# Side-chain changes in a minibinder against an MPN domain

The site on this MPN domain-containing protein from Spirurina posed a mixed chemical problem. A binder had to satisfy the backbone of an exposed strand, cover a greasy helical surface, and accommodate the charged and polar groups around it.

Target sequence: MASTLTVKVHPVVYLTIVDAFERRSNKPGANDKALGTLLGFYEKNAIQVTNCYAIPFSEQKEDTPELDDGFNQSMLQIMKRATPSEQPVGWFYTNADLSAHCLPYHDYYNRLIIESSAKKDPPPVILLTVDTTFSSPDEKYRMPVRAYIR

Starting minibinder, 91 residues: MSIELEVIEPSKEELEELEEKMEILRKFLEENEENEFMEEVEIFFIKNNISKEVMEDIADDEELFEDFFDEEEYEEFKESFKKFLEELEEQ

This is the structural model for those sequences.
């Protein structure tokens, strides 16, 4: 039998991602996307995604996306103090399309999560994509969220 | 391996509580200029119902913020953050 991994997204996560997307629209710049770190914990057959926060990033340079690692590291220090039971489990991106930008971002989070882990078995690092265009006619009942694992 | 995605829907009560807290925070941020890092910290605290004691302990730890604030900016942040906490208690 093929094993199944369930990604359980808690309500605050989706709401935070939408809020982060909306906050981006109030800032100067061409980028109307939000990106950030997912927090939670790993279970035997599930990943509990219990929290998240947005981080600054730039896609203005050609194919060289940049995210703010200093910002992210400082937030992680704070979250260790505030919610010590949660750890990074992946990242989110408000784009329905898996673009060329996703590979460098996912490589960053692989390094952040897998290389910093004390465990021998590397945990899966998830990407949640959230489609903020709301093109689905059932958007209230069908949250436009997809999960990927590399 | 296959992936099943489960997005948990908020209860009406959970949504109303969060929206109320976020409205307070949004009004505060409109009245007080905060840098992007501090906006995210405050949002994180509110959305996770972090206790006042923990929030104050974190805000008082200058080393957590030294990459983003000089000493003057940090003191201004602490004053602004204390106002925010007071507005939350007046609820």
């Amino acid at each position: 039998m093929a094993s199944t991994l369930t990604v359980k997204v808690h309500p605050v996560v989706y709401l935070t991602i939408v809020d982060a997307f909306e906050r981006r629209s109030n800032k100067p710049g061409a980028n109307d996307k939000a990106l950030g770190t997912l927090l939670g914990f790993y279970e035997k057959n599930a990943i509990q995604v219990t929290n998240c926060y947005a981080i600054p990033f730039s896609e203005q340079k050609e194919d060289t996306p940049e995210l703010d690692d200093g910002f992210n590291q400082s937030m992680l220090q704070i979250m260790k103090r505030a919610t010590p039971s949660e750890q990074p489990v992946g990242w989110f991106y408000t784009n329905a399309d898996l673009s060329a930008h996703c590979l460098p971002y996912h490589d960053y989070y692989n390094r952040l999560i897998i290389e910093s882990s004390a465990k021998k078995d590397p945990p899966p690092v998830i990407l949640l994509t959230v489609d903020t265009t709301f093109s689905s006619p059932d958007e209230k009942y069908r949250m436009p969220v997809r999960a990927y694992i590399r | 391996m296959s992936i099943e995605l489960e997005v948990i829907e908020p209860s009406k009560e959970e949504l109303e509580e969060l929206e109320e807290k976020m409205e307070i925070l949004r009004k505060f941020l409109e009245e007080n200029e905060e840098n992007e890092f501090m906006e995210e910290v405050e949002i994180f605290f509110i959305k996770n119902n972090i206790s006042k004691e923990v929030m104050e302990d974190i805000a008082d730890d200058e080393e957590l913020f030294e990459d983003f604030f000089d000493e003057e900016e940090y003191e201004e942040f602490k004053e602004s953050f204390k106002k925010f906490l007071e507005e939350l208690e007046e609820q």

All structures here were predicted, and every verdict on binding was computed from them rather than measured.

In the starting model, the binder's first strand paired with the target backbone from S3 to V9. Binder helix 2 lay against target D19, R23, N51 and the helix bearing F71, M75 and I78, which binder helices 3 and 4 also touched. Each change was made on the best design so far, called the incumbent, and compared with it.

1. The V41W variant was predicted to bind far worse and was dropped. In helix 2, binder V41 had only grazed target M75 and I78. Tryptophan packed against I78, while binder L64 lost its contact with target Q77. The indole was probably too large for this space and disturbed the neighbouring helices.

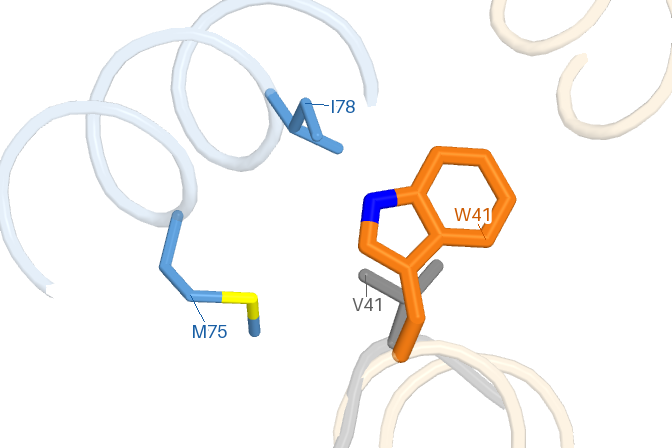
V41W beside target M75 and I78, with the old side chain gray, the new one orange and target residues blue. The close-ups each come from a single predicted structure, whose polar contacts are dashed; only those that persist from model to model count as bonds in the text.

2. With I43G, the binder was predicted to hold the target more tightly, and this design became the incumbent. Binder I43 in helix 2 had leaned on target R23. Glycine made no lasting contact, but binder M22 now reached target D19. Removing the branched side chain may have let the helices settle better, despite glycine's usual cost in a helix.

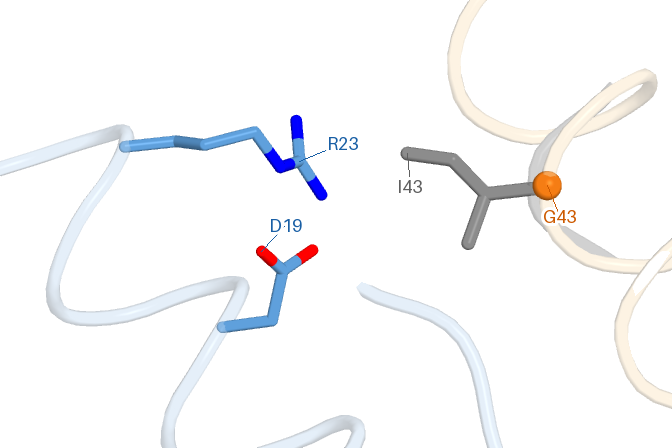
I43G with target D19 and R23.

3. V7M was assessed next, and the design performed like the incumbent in the prediction, so it was not kept. Binder V7, in the strand, had touched target V145. Methionine also reached target V9, Y14 and R142, and binder I8 picked up target K8. The wider contact brought no evident benefit.

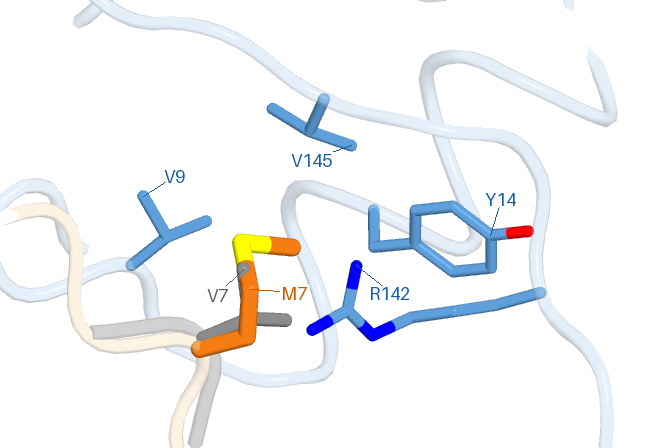
V7M with target V9, Y14, R142 and V145.

4. The N48V variant's predicted affinity sank below the incumbent's. Binder N48 in helix 2 had hydrogen-bonded to target N51, which a valine side chain cannot do. Binder R26 gained a salt bridge to target D19, but binder V7, F44 and I58 lost contact with target V145, T83 and I78, respectively. The amide probably helped to position the helix.

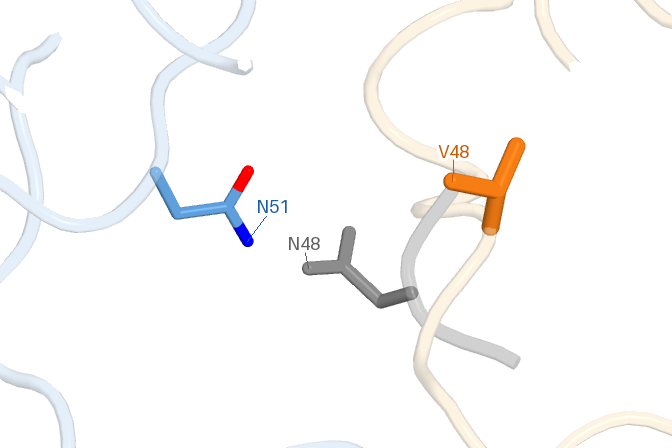
N48V with target N51.

5. The E4Y variant brought no predicted gain or loss. This strand residue kept its backbone hydrogen bonds to target L5 and V7, while its packing moved from target T4 to T6. Binder I3 gained target A147, whereas binder E6 and L15 lost target K8 and L15, respectively. Backbone pairing seemed to matter more here than the side chain.

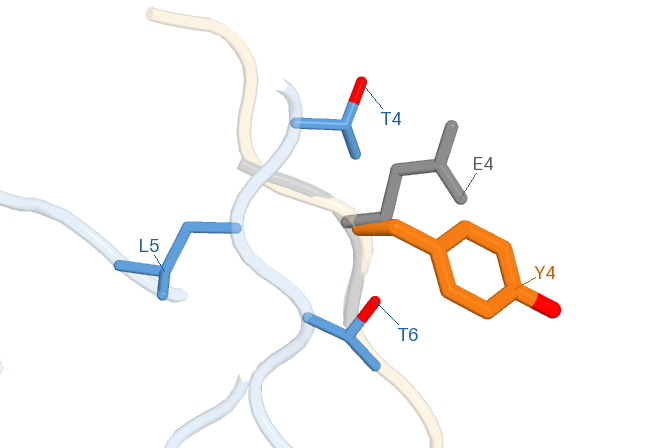
E4Y with target T4, L5 and T6.

6. With E40F, modelled binding was far looser. Binder E40 in helix 2 had formed a salt bridge with target R23, hydrogen-bonded to the backbone of A54, and packed against A54, F71 and M75. Phenylalanine retained only M75, and binder M22 lost target D19. The rigid ring probably fitted poorly where the flexible glutamate had been.

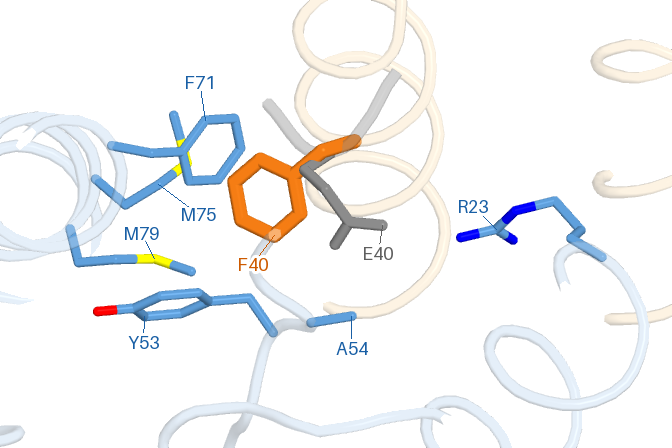
E40F with target R23, Y53, A54, F71, M75 and M79.

7. On assessment, F44Y matched the incumbent's computed performance and was not adopted. Binder F44 in helix 2 sat against target L39, N51, M79 and T83. Tyrosine preserved that packing and added hydrogen bonds to target T83 and E86. These may only have repaid the cost of taking the hydroxyl out of water.

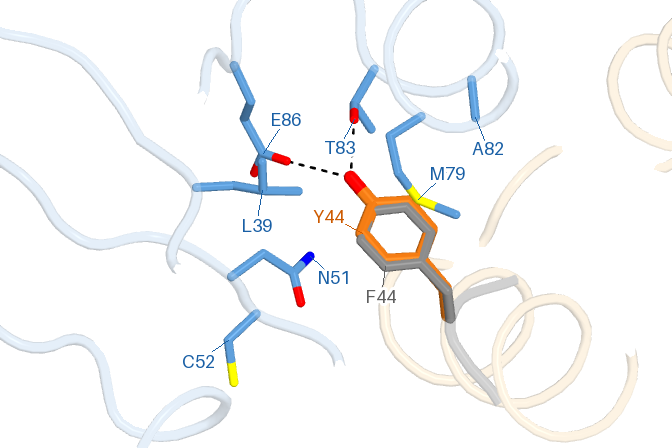
F44Y with target L39, N51, M79, T83 and E86.

8. The D57S variant's affinity was expected to stay level with the incumbent's. In helix 3, binder D57 had just brushed target R81, and serine formed a hydrogen bond to it. Exchanging a loose charge attraction for a neutral bond was apparently an even trade.

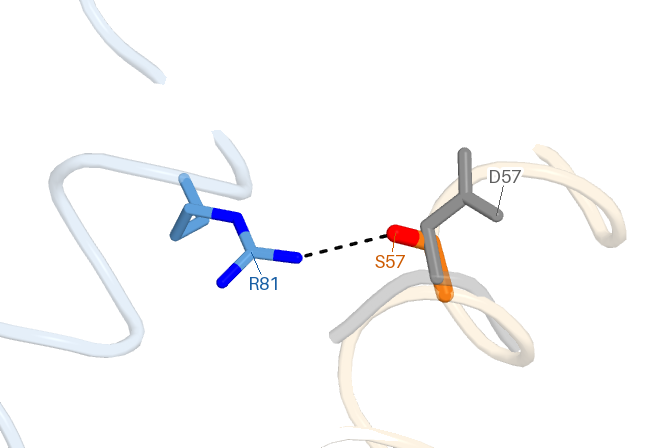
D57S with target R81.

9. The E40Y variant bound worse in the prediction and was discarded. Tyrosine kept the packing against target A54, F71 and M75 but lost the R23 salt bridge and the A54 backbone bond. Distant contacts shifted too, with binder P10 moving from target P11 to L15. As with phenylalanine, an aromatic ring seemed ill suited to this position.

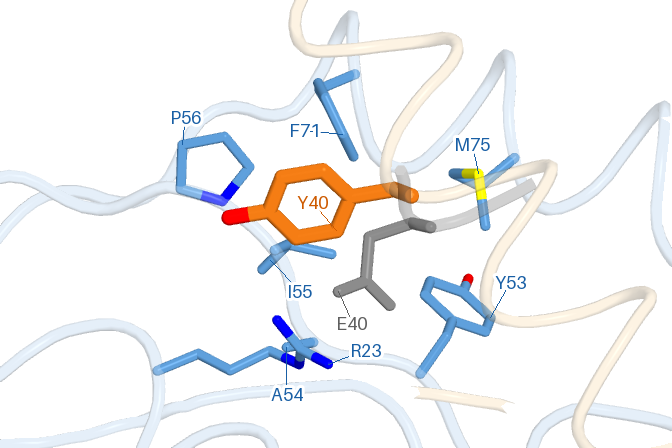
E40Y with target R23, Y53, A54, F71 and M75.

10. With F68W, the binder was modelled to bind about as tightly as the incumbent, which stayed in place. Binder F68 in helix 4 had rested on target G70 and S74. Tryptophan lay against target F71 and S74 and hydrogen-bonded to the serine. There appeared to be room for a larger ring, but little reward for it.

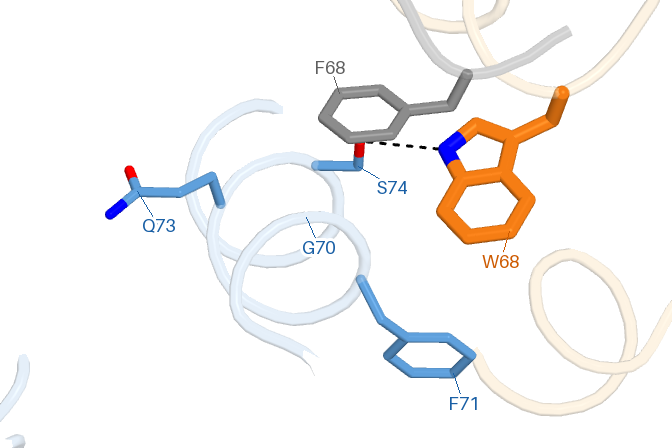
F68W with target G70, F71, Q73 and S74.

11. When I58L was assessed, the design underperformed the incumbent in predicted binding. Binder I58 in helix 3 had touched target I78, R81 and A82, and leucine lost I78. The two side chains are isomers, so the position of the branch probably determined the fit against this helix.

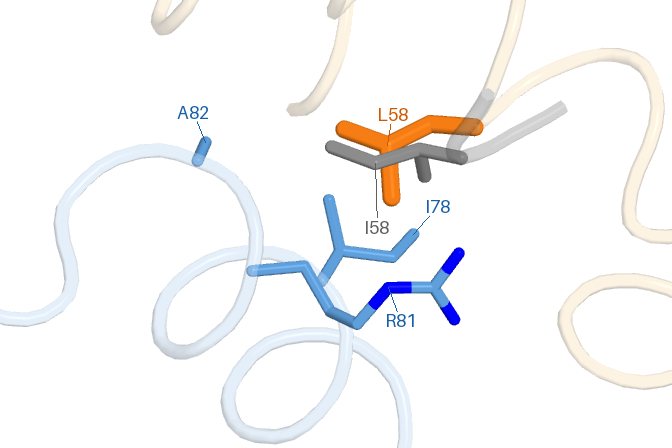
I58L with target I78, R81 and A82.

12. The E40V variant's computed affinity stayed level, and glutamate was retained. Valine gave up the contacts with target R23 and A54 and packed against Y53, F71 and M75. Glutamate's polar bonds were therefore replaceable, which suggested that the aromatic changes here had suffered from their bulk or shape.

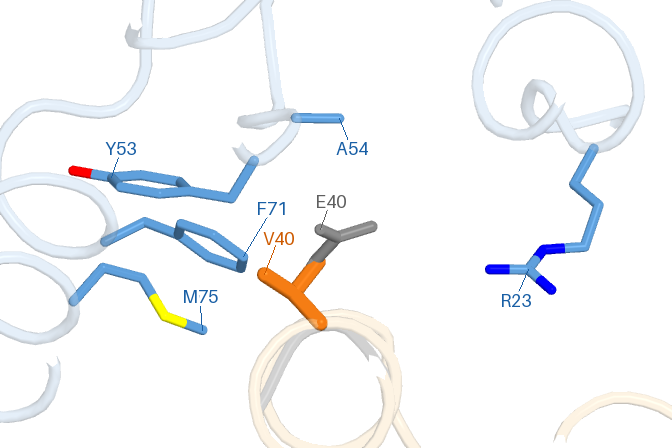
E40V with target R23, Y53, A54, F71 and M75.

13. The K47N variant was dropped for weaker predicted binding. In the incumbent, binder K47 in helix 2 only skimmed target V12, T16 and D19. Asparagine packed against V12 and hydrogen-bonded to T16, so the contacts did not explain the decline. Losing a positive charge near D19 was one possible cause.

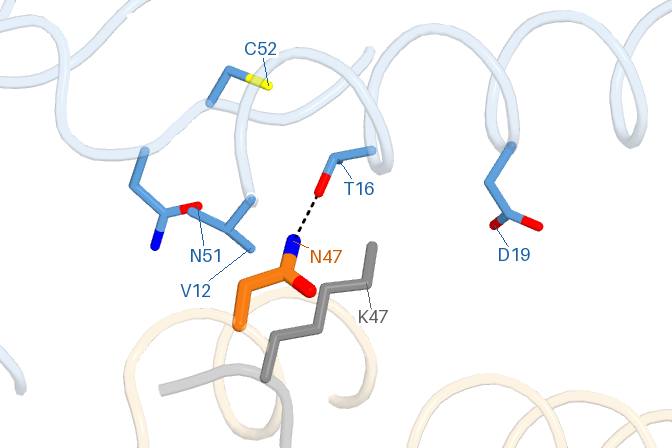
K47N with target V12, T16, D19, N51 and C52.

14. With F68Q, predicted binding tightened, and the design became the new incumbent. Where phenylalanine had simply rested on target G70 and S74, glutamine hydrogen-bonded to the G70 backbone and to S74 while still packing against the serine. Glycine leaves its backbone accessible, which suits a slender amide. Tryptophan had also bonded to S74 without benefit, so the G70 bond was the likelier source of the gain.

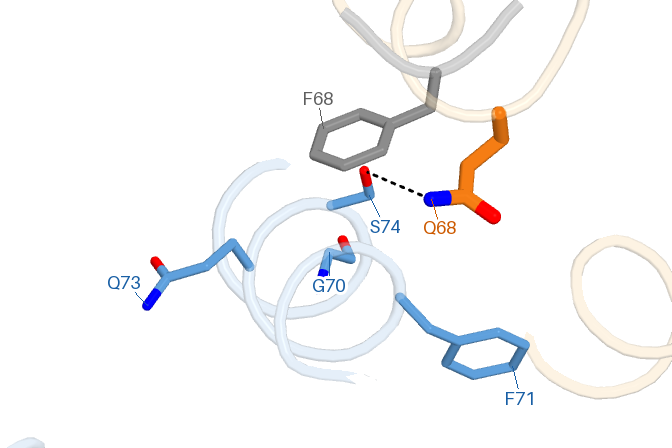
F68Q with target G70, F71, Q73 and S74.

15. Assessed against the new incumbent, E39D was predicted to perform about equally. Binder E39 in helix 2 had formed a salt bridge with target R23. The shorter aspartate held no persistent contact, while binder V41 gained target I78. The bridge seemed dispensable, perhaps because binder E40 also paired with R23.

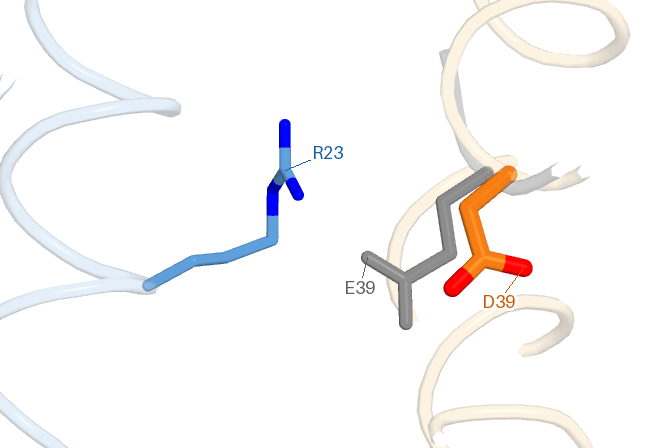
E39D with target R23.

16. The F44Y variant, now made alongside Q68, again stayed level in predicted affinity. The ring kept its packing against target L39, N51, M79 and T83, and this time tyrosine hydrogen-bonded to N51 as well as T83 and E86. The packing common to both rings was probably what counted.

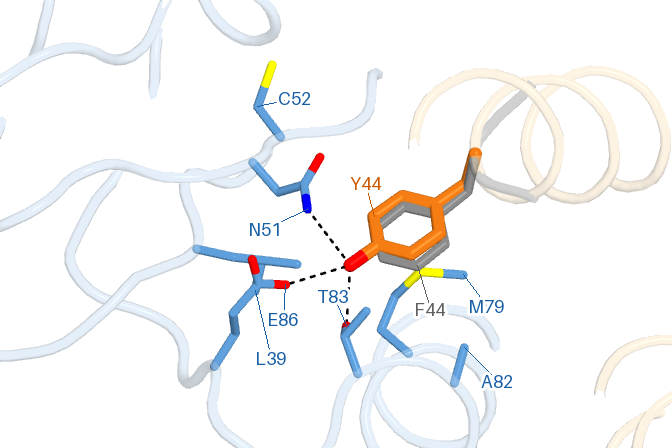
F44Y with target L39, N51, M79, T83 and E86.

17. The F37L variant showed neither gain nor loss in computed binding and was not kept. Binder F37 in helix 2 had covered target F71, S74, M75 and I78, whereas leucine reached only F71 and M75. Binder V41 gained target I78 as binder F45 lost it, and binder Q68 let go of target S74. The patch seemed able to repack around a smaller hydrophobic residue.

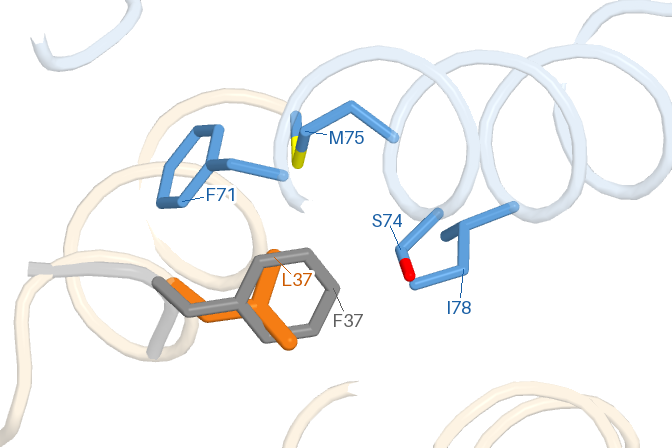
F37L with target F71, S74, M75 and I78.

The best design overall carried I43G and F68Q. It was predicted to bind better than the starting minibinder, and its interface was modelled with confidence.

Final sequence: MSIELEVIEPSKEELEELEEKMEILRKFLEENEENEFMEEVEGFFIKNNISKEVMEDIADDEELFEDQFDEEEYEEFKESFKKFLEELEEQ

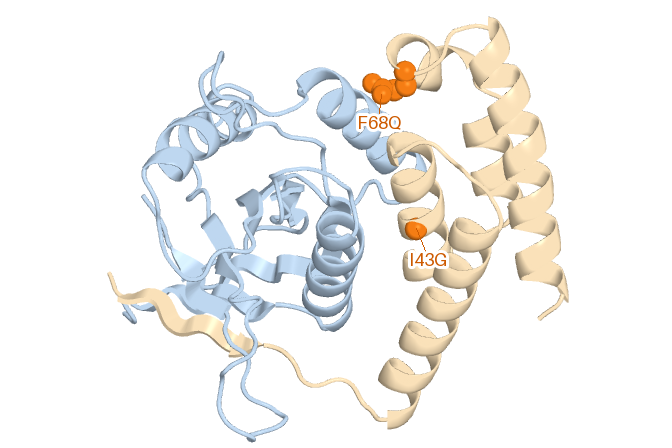
The final complex, with the target pale blue, the binder pale orange and the changed positions, I43G and F68Q, as orange spheres.

The predictions favored a binder that paired its first strand with target S3 to V9 and covered the target's F71 to A82 surface with hydrophobic side chains. On the binder, that meant phenylalanine or leucine at 37, phenylalanine or tyrosine at 44, and isoleucine at 58. Around this core they favored N48 facing target N51, K47 near target T16 and D19, Q68 reaching the target G70 backbone, and glycine over isoleucine at 43. Binder position 40 accepted glutamate or a compact valine, and positions 4, 7, 39 and 57 tolerated the changes tried. The predictions argued against aromatic rings at 40 or 41, valine at 48, asparagine at 47 and leucine at 58, and added contacts alone were no reliable sign of improvement.